# Mutating a minibinder against a ribonuclease P protein

A leucine sat amid the lysines and arginines of the binding site, offering a hydrophobic foothold on a strongly basic surface. It belonged to the target, the protein component of ribonuclease P from a Calditrichota bacterium. All structures and binding outcomes here were computed rather than measured.

Target sequence: MDNRPAKRFKLPRSIMIKKSGDIKYLLSRGKKISGPTVNLYLRTASEIGVAVLTPKRIGKAYQRNKMKRLIREIYRKNPTWFSGKKVIFLIKRLNADYAGLEREIGQMVQQR

Starting binder, 84 residues: EESEEEELEKFVSNGEEIFKEMGFGNIDDKFAKKLMAIYEKAKKKGDKDKIEKYLLVLILYLFGDDEDEDEILKEVKEILKEEQ

Backbone model:
């Protein structure tokens, strides 16, 4: 049944933000960077972590899951963008344009 | 600015901004509606621990990973029973 790595949706636990406390901390003390499609909340941290939040209002589950996969792929392919950080991606609307999303996020990361 | 009270205020401000940004004034989910009402009651009472907890659970329930939805829903249901 499980064909490691669980169809690419089961990232190592050490990378995923596992506790609600980490999310609270990032939303309260993290740096917010807003973009047209996504907001970032990020902070330098000794333990890295990533969460992708996809509000139910933006679309149906399969549409939101597609956005999560695109964001996770962008995260995976650009390891230097988030080195040493915990990050939350808040997806504000559906946009399945991988190249456009990658460009948007890359520009946001280059902001201080 | 670095106090725990300032941290809570920023968390509440940022969390509620997310709700406004995403238009959750018309939530069609009965558990989310009940939890929102309980959250608002905690705000009126000034119960900082409950304000923080319930806002975070709302965020996780409404915006969280679909794969964790059952776990988050259990937490929501526990809160709703506790606050009866």
């Amino acid at each position: 049944m499980d064909n490691r790595p669980a169809k690419r949706f089961k990232l190592p636990r050490s990378i995923m933000i596992k506790k609600s406390g980490d999310i609270k901390y990032l939303l309260s003390r993290g740096k917010k960077i807003s973009g047209p499609t996504v907001n970032l909340y990020l902070r330098t941290a000794s333990e890295i972590g990533v969460a992708v939040l996809t509000p139910k209002r933006i679309g149906k589950a399969y549409q939101r899951n597609k956005m999560k996969r695109l964001i996770r792929e962008i995260y995976r392919k650009n390891p230097t963008w988030f080195s040493g950080k915990k990050v939350i991606f808040l997806i504000k609307r559906l946009n399945a344009d991988y190249a456009g999303l990658e460009r948007e996020i890359g520009q946001m990361v280059q902001q201080r | 600015e670095e106090s725990e009270e300032e941290e809570l205020e920023k968390f509440v401000s940022n969390g509620e901004e997310i709700f406004k940004e995403m238009g959750f004034g018309n939530i069609d989910d009965k558990f989310a509606k009940k939890l929102m009402a309980i959250y608002e009651k905690a705000k009126k009472k000034g119960d900082k621990d409950k304000i923080e907890k319930y806002l975070l659970v709302l965020i996780l329930y409404l915006f969280g990973d679909d794969e964790d939805e059952d776990e988050i829903l259990k937490e929501v249901k526990e809160i709703l029973k506790e606050e009866q």

That leucine, target L27, met F11, N14 and I18 on binder helix 1. Binder helix 3 lay against target S20, I23 and K24, and ended in backbone hydrogen bonds to target T54 and K56. Acidic binder residues formed salt bridges around these contacts.

Below, target residues are labelled as such, and all others belong to the binder. Each trial was compared with the baseline, the best design up to that point, and its mutations were kept only if they improved on it.

## Trial 1: N14S/E17Y/I59P

In helix 1, N14 hydrogen-bonded to the backbone of target L27 and E17 paired with target K32. In helix 3, I59 grazed target L27 and L53. After these mutations, predicted binding was far looser. The variant could not be placed reliably. Proline may have disrupted helix 3, though it was not tested alone.

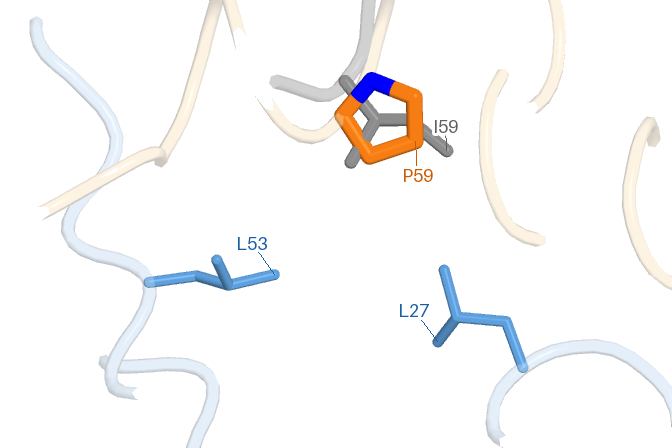
I59P laid onto the earlier pose near target L27 and L53, with the old side chain gray, the new one orange and target residues blue. Only one of the repeated predictions is pictured each time, with dashes for its possible hydrogen bonds; the text follows the consensus of the predictions, so the two can differ.

## Trial 2: F24I/L56N

Loop residue F24 rested against target R57, and L56 in helix 3 against target S20 and I23. With both replaced, affinity was expected to hold steady. I24 made no lasting contact, and N56 kept only target S20. New contacts elsewhere, including I59 with target I23, may have compensated.

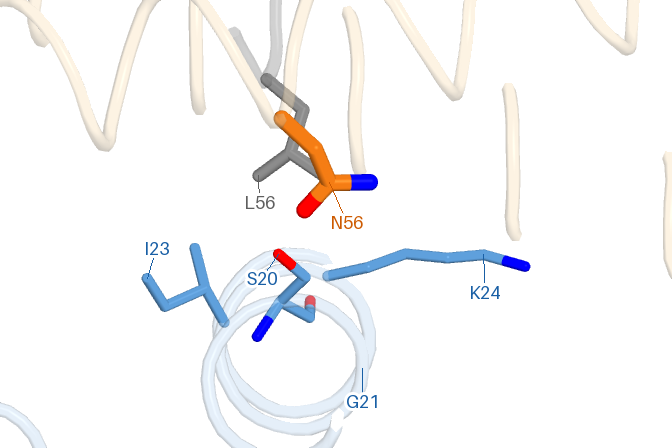
L56N beside target S20, G21, I23 and K24.

## Trial 3: E7M/L56N/L60F

E7 in helix 1 formed a salt bridge with target R29, while L56 and L60 shared target S20. The modeled complex suggested that these mutations loosened binding. M7 lay against target K24 and R29, F60 reached target K19, S20 and I23, and N56 only brushed target K24. The added packing perhaps failed to replace the salt bridge and the contacts of L56.

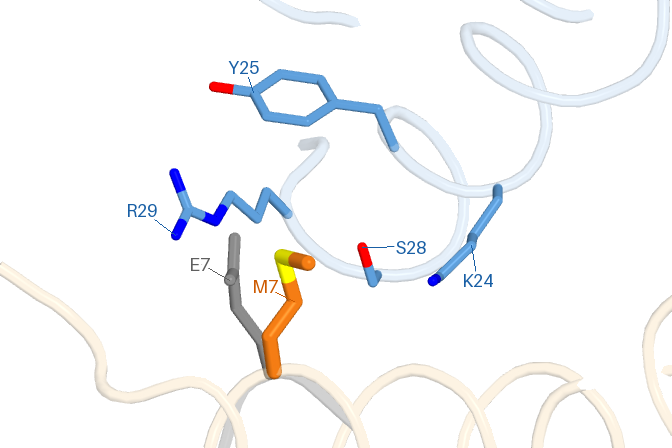
E7M among target K24, Y25, S28 and R29.

## Trial 4: N14D/E69W

N14 bonded to the backbone of target L27, and E69 in helix 4 paired with target K56. The predicted result of replacing them was a loss of binding. Both new residues touched the same partners, but the polar interactions disappeared. That may explain the loss, since charged aspartate cannot donate a hydrogen bond and tryptophan cannot form a salt bridge.

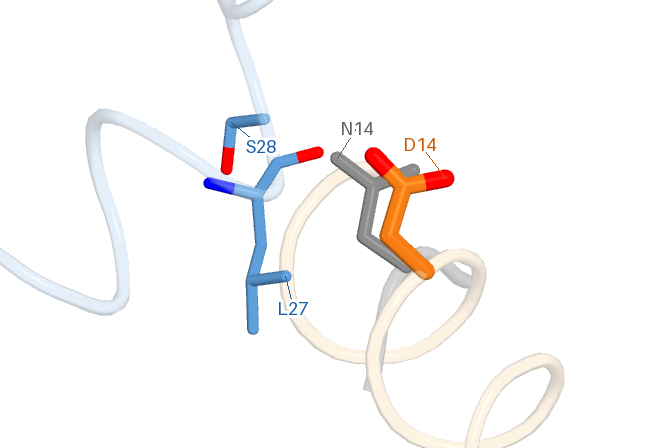
N14D near target L27 and S28, with the old binder laid onto the new pose.

## Trial 5: F24W/D66A/E69K

F24 contacted target R57, while D66 and E69 in helix 4 paired with target R64 and K56, respectively. The modeled interface after these mutations was plausibly less stable. No dependable pose emerged, but removing two acids and adding a lysine probably suited this basic surface poorly.

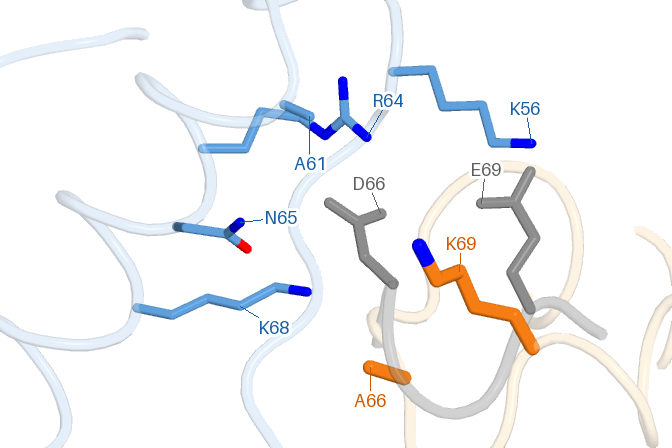
D66A/E69K laid onto the earlier pose near target K56, R64 and K68.

## Trial 6: F11W/E52R/L56M

F11 lay across target K24, L27 and S28. In helix 3, E52 paired with target K24 and L56 touched target S20 and I23. After the mutations, the binder was predicted to bind more loosely. Its placement was uncertain, so crowding by W11 and repulsion between R52 and target K24 remained conjectures.

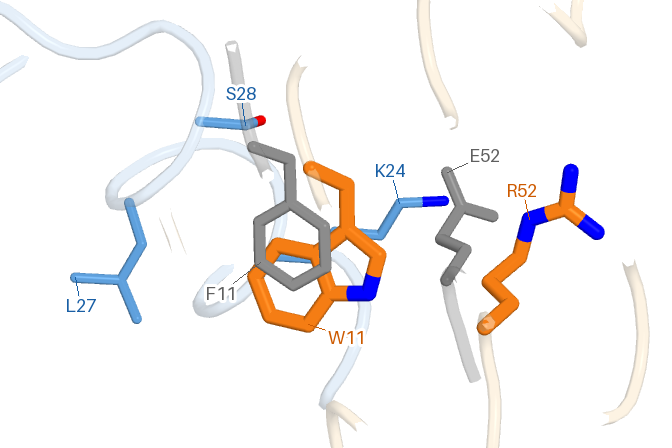
F11W/E52R near target K24, L27 and S28.

## Trial 7: N14S/G23A/E52Q

N14 bonded to target L27, loop residue G23 skimmed target R57, and E52 paired with target K24. For a binder carrying all three mutations, computed affinity stayed about level. S14 kept the bond to the target backbone, A23 remained peripheral, and Q52 hydrogen-bonded to target K24. Neutral polar groups apparently sufficed at 14 and 52.

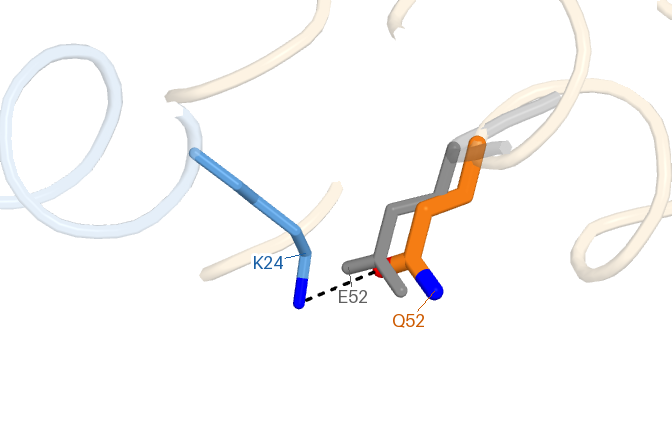
E52Q beside target K24.

## Trial 8: K10R/E21F

In helix 1, K10 touched target S28, while E21 hydrogen-bonded to target N39 and paired with target K92. Modeling suggested that the pair loosened binding. R10 bonded to the backbone of target S28, R29 and G30. F21 met target L90 and K92 but gave up both polar links of glutamate, and neighboring M22 lost its packing. Those losses may have outweighed the gains.

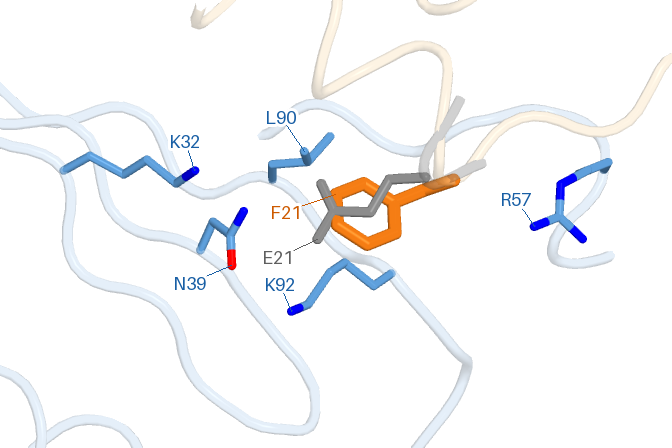
E21F among target K32, N39, R57, L90 and K92.

## Trial 9: I18M/M22Y/G23Q

I18 touched target L27 and L90, M22 at the end of helix 1 touched target P55 and K92, and G23 grazed target R57. The predicted result was essentially no change in binding. M18 and Q23 kept the old partners, while Y22 added target I58, L90 and I91, along with hydrogen bonds. These richer contacts did not explain the flat outcome.

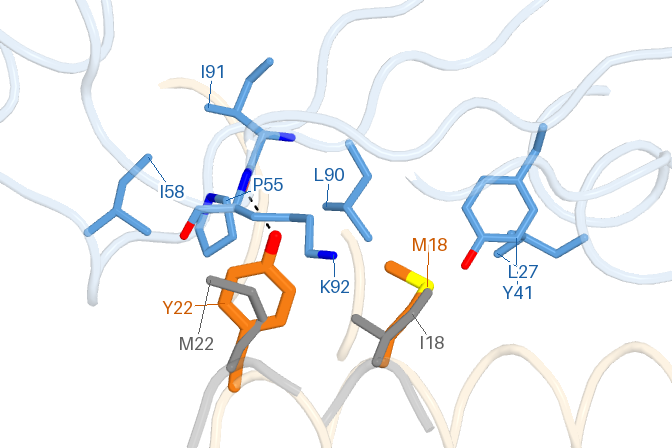
I18M/M22Y near target L27, P55, I58, L90, I91 and K92.

## Trial 10: E1K/E67Q

Terminal E1 made glancing contact with target R29, and E67 in helix 4 had no steady partner. The modeled interface afterward was plausibly as stable as before. Neither new residue engaged the target, so these charges probably lay too far out to matter much.

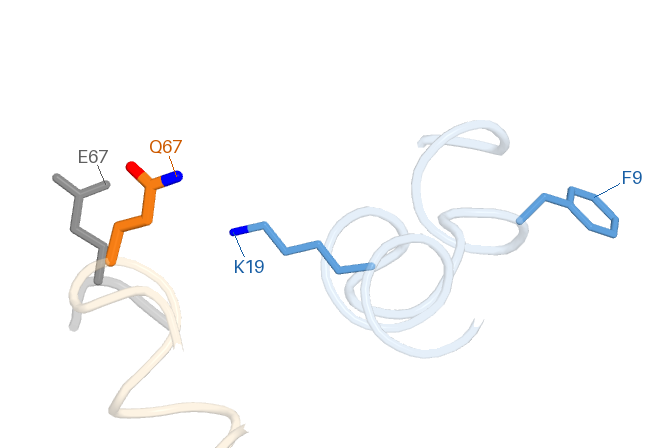
E67Q with target F9 and K19.

## Trial 11: N14R/I18M

N14 bonded to the backbone of target L27, and I18 lay against target L27 and L90. After N14R/I18M, predicted binding was tighter, and this variant became the baseline. R14 leaned on target L27 and bonded to the backbone of both target L27 and G30, while M18 kept the isoleucine's partners. Arginine's reach and multiple donors may suit the carbonyls exposed where the target helix ends, although neither mutation was tested alone.

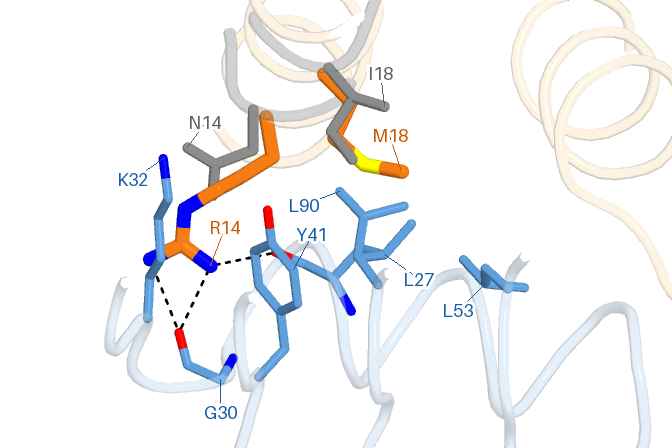
N14R/I18M near target L27, G30, Y41 and L90.

## Trial 12: E7A/K10R/M22T

E7 paired with target R29 and K10 touched target S28. M22 met target P55 and K92 and bonded through its backbone to target R57. With these mutations, expected affinity rose sharply, and all three entered the baseline. A7 nestled against target R29, R10 bonded to the backbone of target S28, and T22 kept the packing without the backbone bond. F11, L56 and F63 also gained contacts. Smaller side chains at 7 and 22 may have let the binder settle better, but the credit belonged to the set.

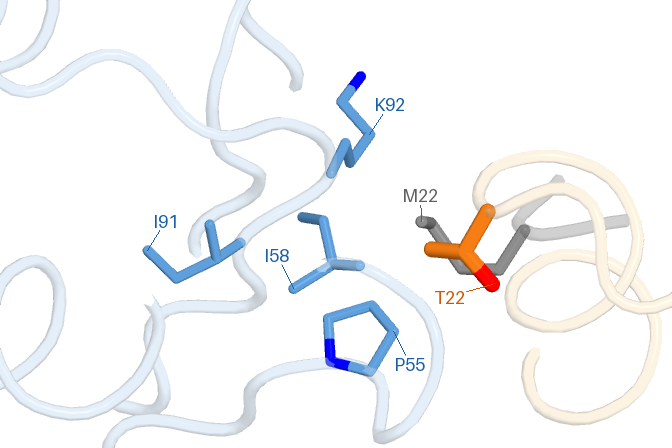
M22T beside target P55, I58, I91 and K92.

## Trial 13: E4S/R10Q/G64L

E4 in helix 1 paired with target R29, R10 bonded to target S28, and loop residue G64 brushed target K68. The modeled complex pointed to looser binding than the baseline's. L64 reached target L53, but S4 disengaged and Q10 lost the hydrogen bond. Salt bridges from E21 and D66 also vanished, so the cost was probably spread over several polar contacts.

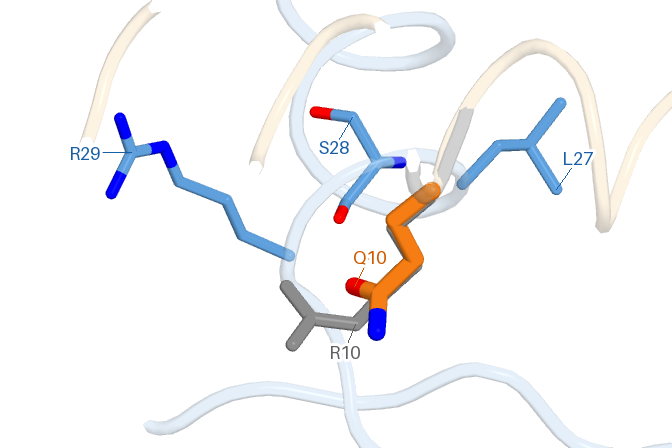
R10Q near target L27, S28 and R29.

## Trial 14: F24L/I72V

F24 now rested on target P55 and R57, while I72 in helix 4 had no regular target contact. Shrinking both left predicted binding about the same. L24 kept only target P55, and V72 stayed clear. I27 and Y61 gained contact with target K56, possibly offsetting the loss of the ring.

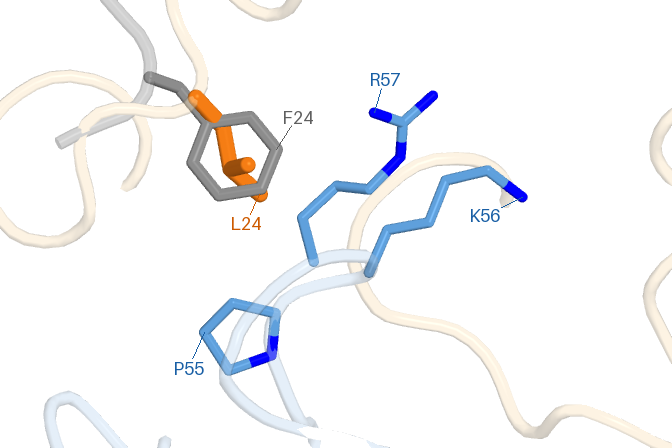
F24L beside target P55, K56 and R57.

## Trial 15: M18F/D65E

M18 touched target L27 and L90, and loop residue D65 paired with target K68 and R72. The computed interface after these mutations was plausibly far less stable. F18 added target Y41, but E21 lost its salt bridge to target K92 and T22 its packing there. E65 traded both salt bridges for a bond to the backbone of target V52. The rigid ring may have shifted helix 1, or the longer acid may have misplaced its charge.

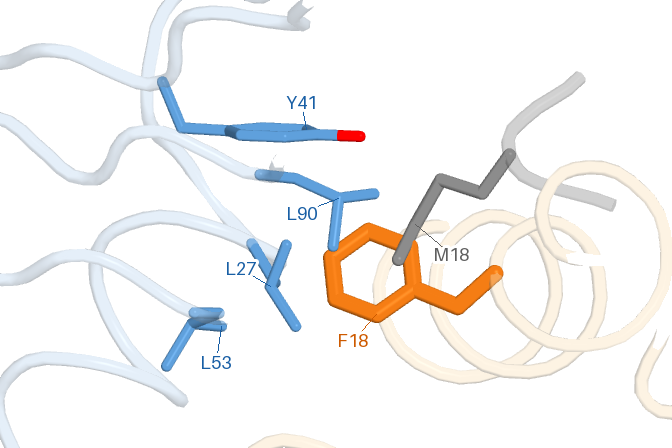
M18F among target L27, Y41, L53 and L90.

## Trial 16: E2L/F24L/G25N

Of these loop residues, E2 paired with target R29, F24 touched target P55 and R57, and G25 had no steady partner. With all three mutated, predicted affinity rose, and the set joined the baseline. L2 bonded through its backbone to target R29, L24 kept target P55, and N25 stayed off the interface. The contacts offered no clear explanation. Because F24L had been neutral alongside I72V, the other two mutations or the combination probably mattered.

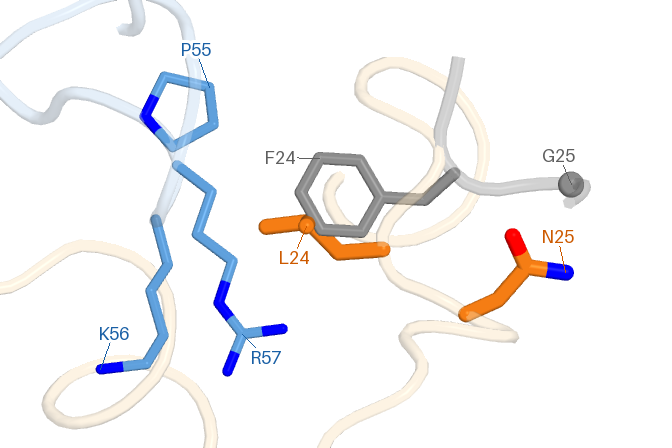
F24L/G25N near target P55, K56 and R57.

## Trial 17: D29E/L56F/L62Y

Loop residue D29 paired with target R57. In helix 3, L56 touched target S20 and I23, and L62 shared a backbone hydrogen bond with target K56. After the mutations, modeled binding was much looser. E29 and Y62 preserved their interactions, whereas F56 exchanged target I23 for target K24, and R14 stopped packing against target L27. The added aromatic bulk may have disturbed how the helices sat.

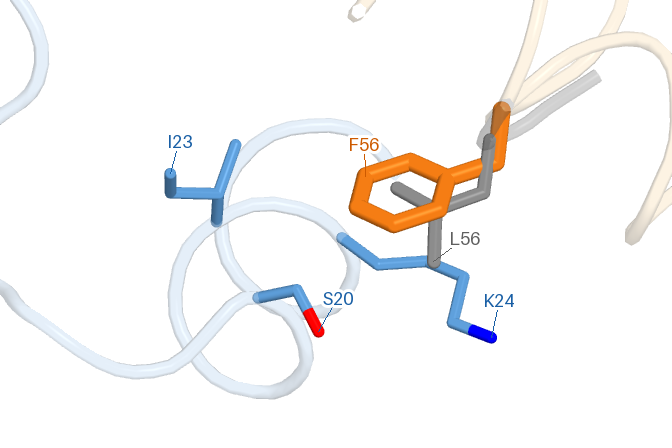
L56F beside target S20, I23 and K24.

## Trial 18: E52Q/L60M/D68E

E52 paired with target K24, L60 lightly touched target S20 and I23, and D68 in helix 4 paired with target K19. For this variant, affinity was expected to hold steady. Q52 hydrogen-bonded to target K24, M60 met target K19 and S20, and E68 kept the salt bridge. D66 and E69 lost theirs, perhaps cancelling the extra packing.

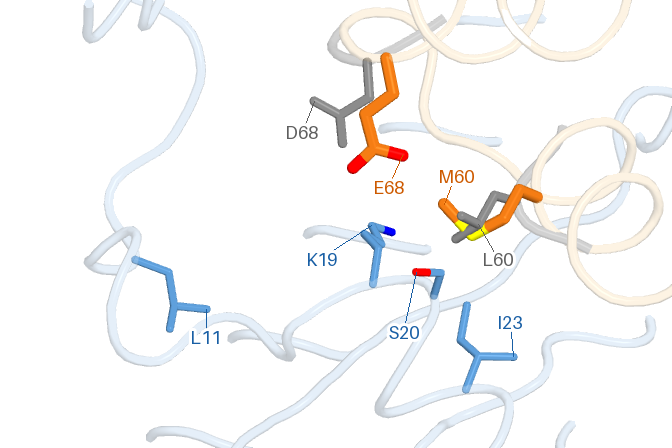
L60M/D68E near target L11, K19, S20 and I23.

## The final design

The best design came from trial 16 and carried E2L/E7A/K10R/N14R/I18M/M22T/F24L/G25N. Its predicted binding was far better than the starting binder's, and its interface was modeled with confidence.

Final sequence: ELSEEEALERFVSRGEEMFKETGLNNIDDKFAKKLMAIYEKAKKKGDKDKIEKYLLVLILYLFGDDEDEDEILKEVKEILKEEQ

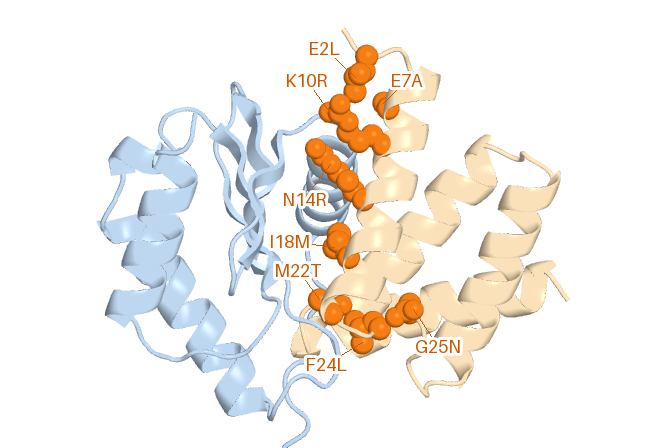
The whole final complex, with the target pale blue, the binder pale orange and side chains that differ from the start as orange spheres.

## What this target wants from a binder

The predictions favored a hydrophobic center: F11 and M18 around target L27, L56 against target S20 and I23, and F63 against target L53, P55 and L90. Residues 62 and 63 added backbone hydrogen bonds in the starting design, and the one from 62 persisted in the best. That design combined arginines at 10 and 14, beside the end of the target helix, with small side chains at 7 and 22 and a leucine at 24.

Around this center, the predictions favored acids facing the target's lysines and arginines, notably at 21, 65, 66 and 69. Not every charge was needed, since alanine served at 7 and glutamine was tolerated at 52.

They disfavored sets that put proline in helix 3, aspartate at 14, positive charge at 52 or 69, or larger aromatic side chains at 11, 18, 21 or 56. Every trial combined mutations, so these preferences for single positions remained inferences.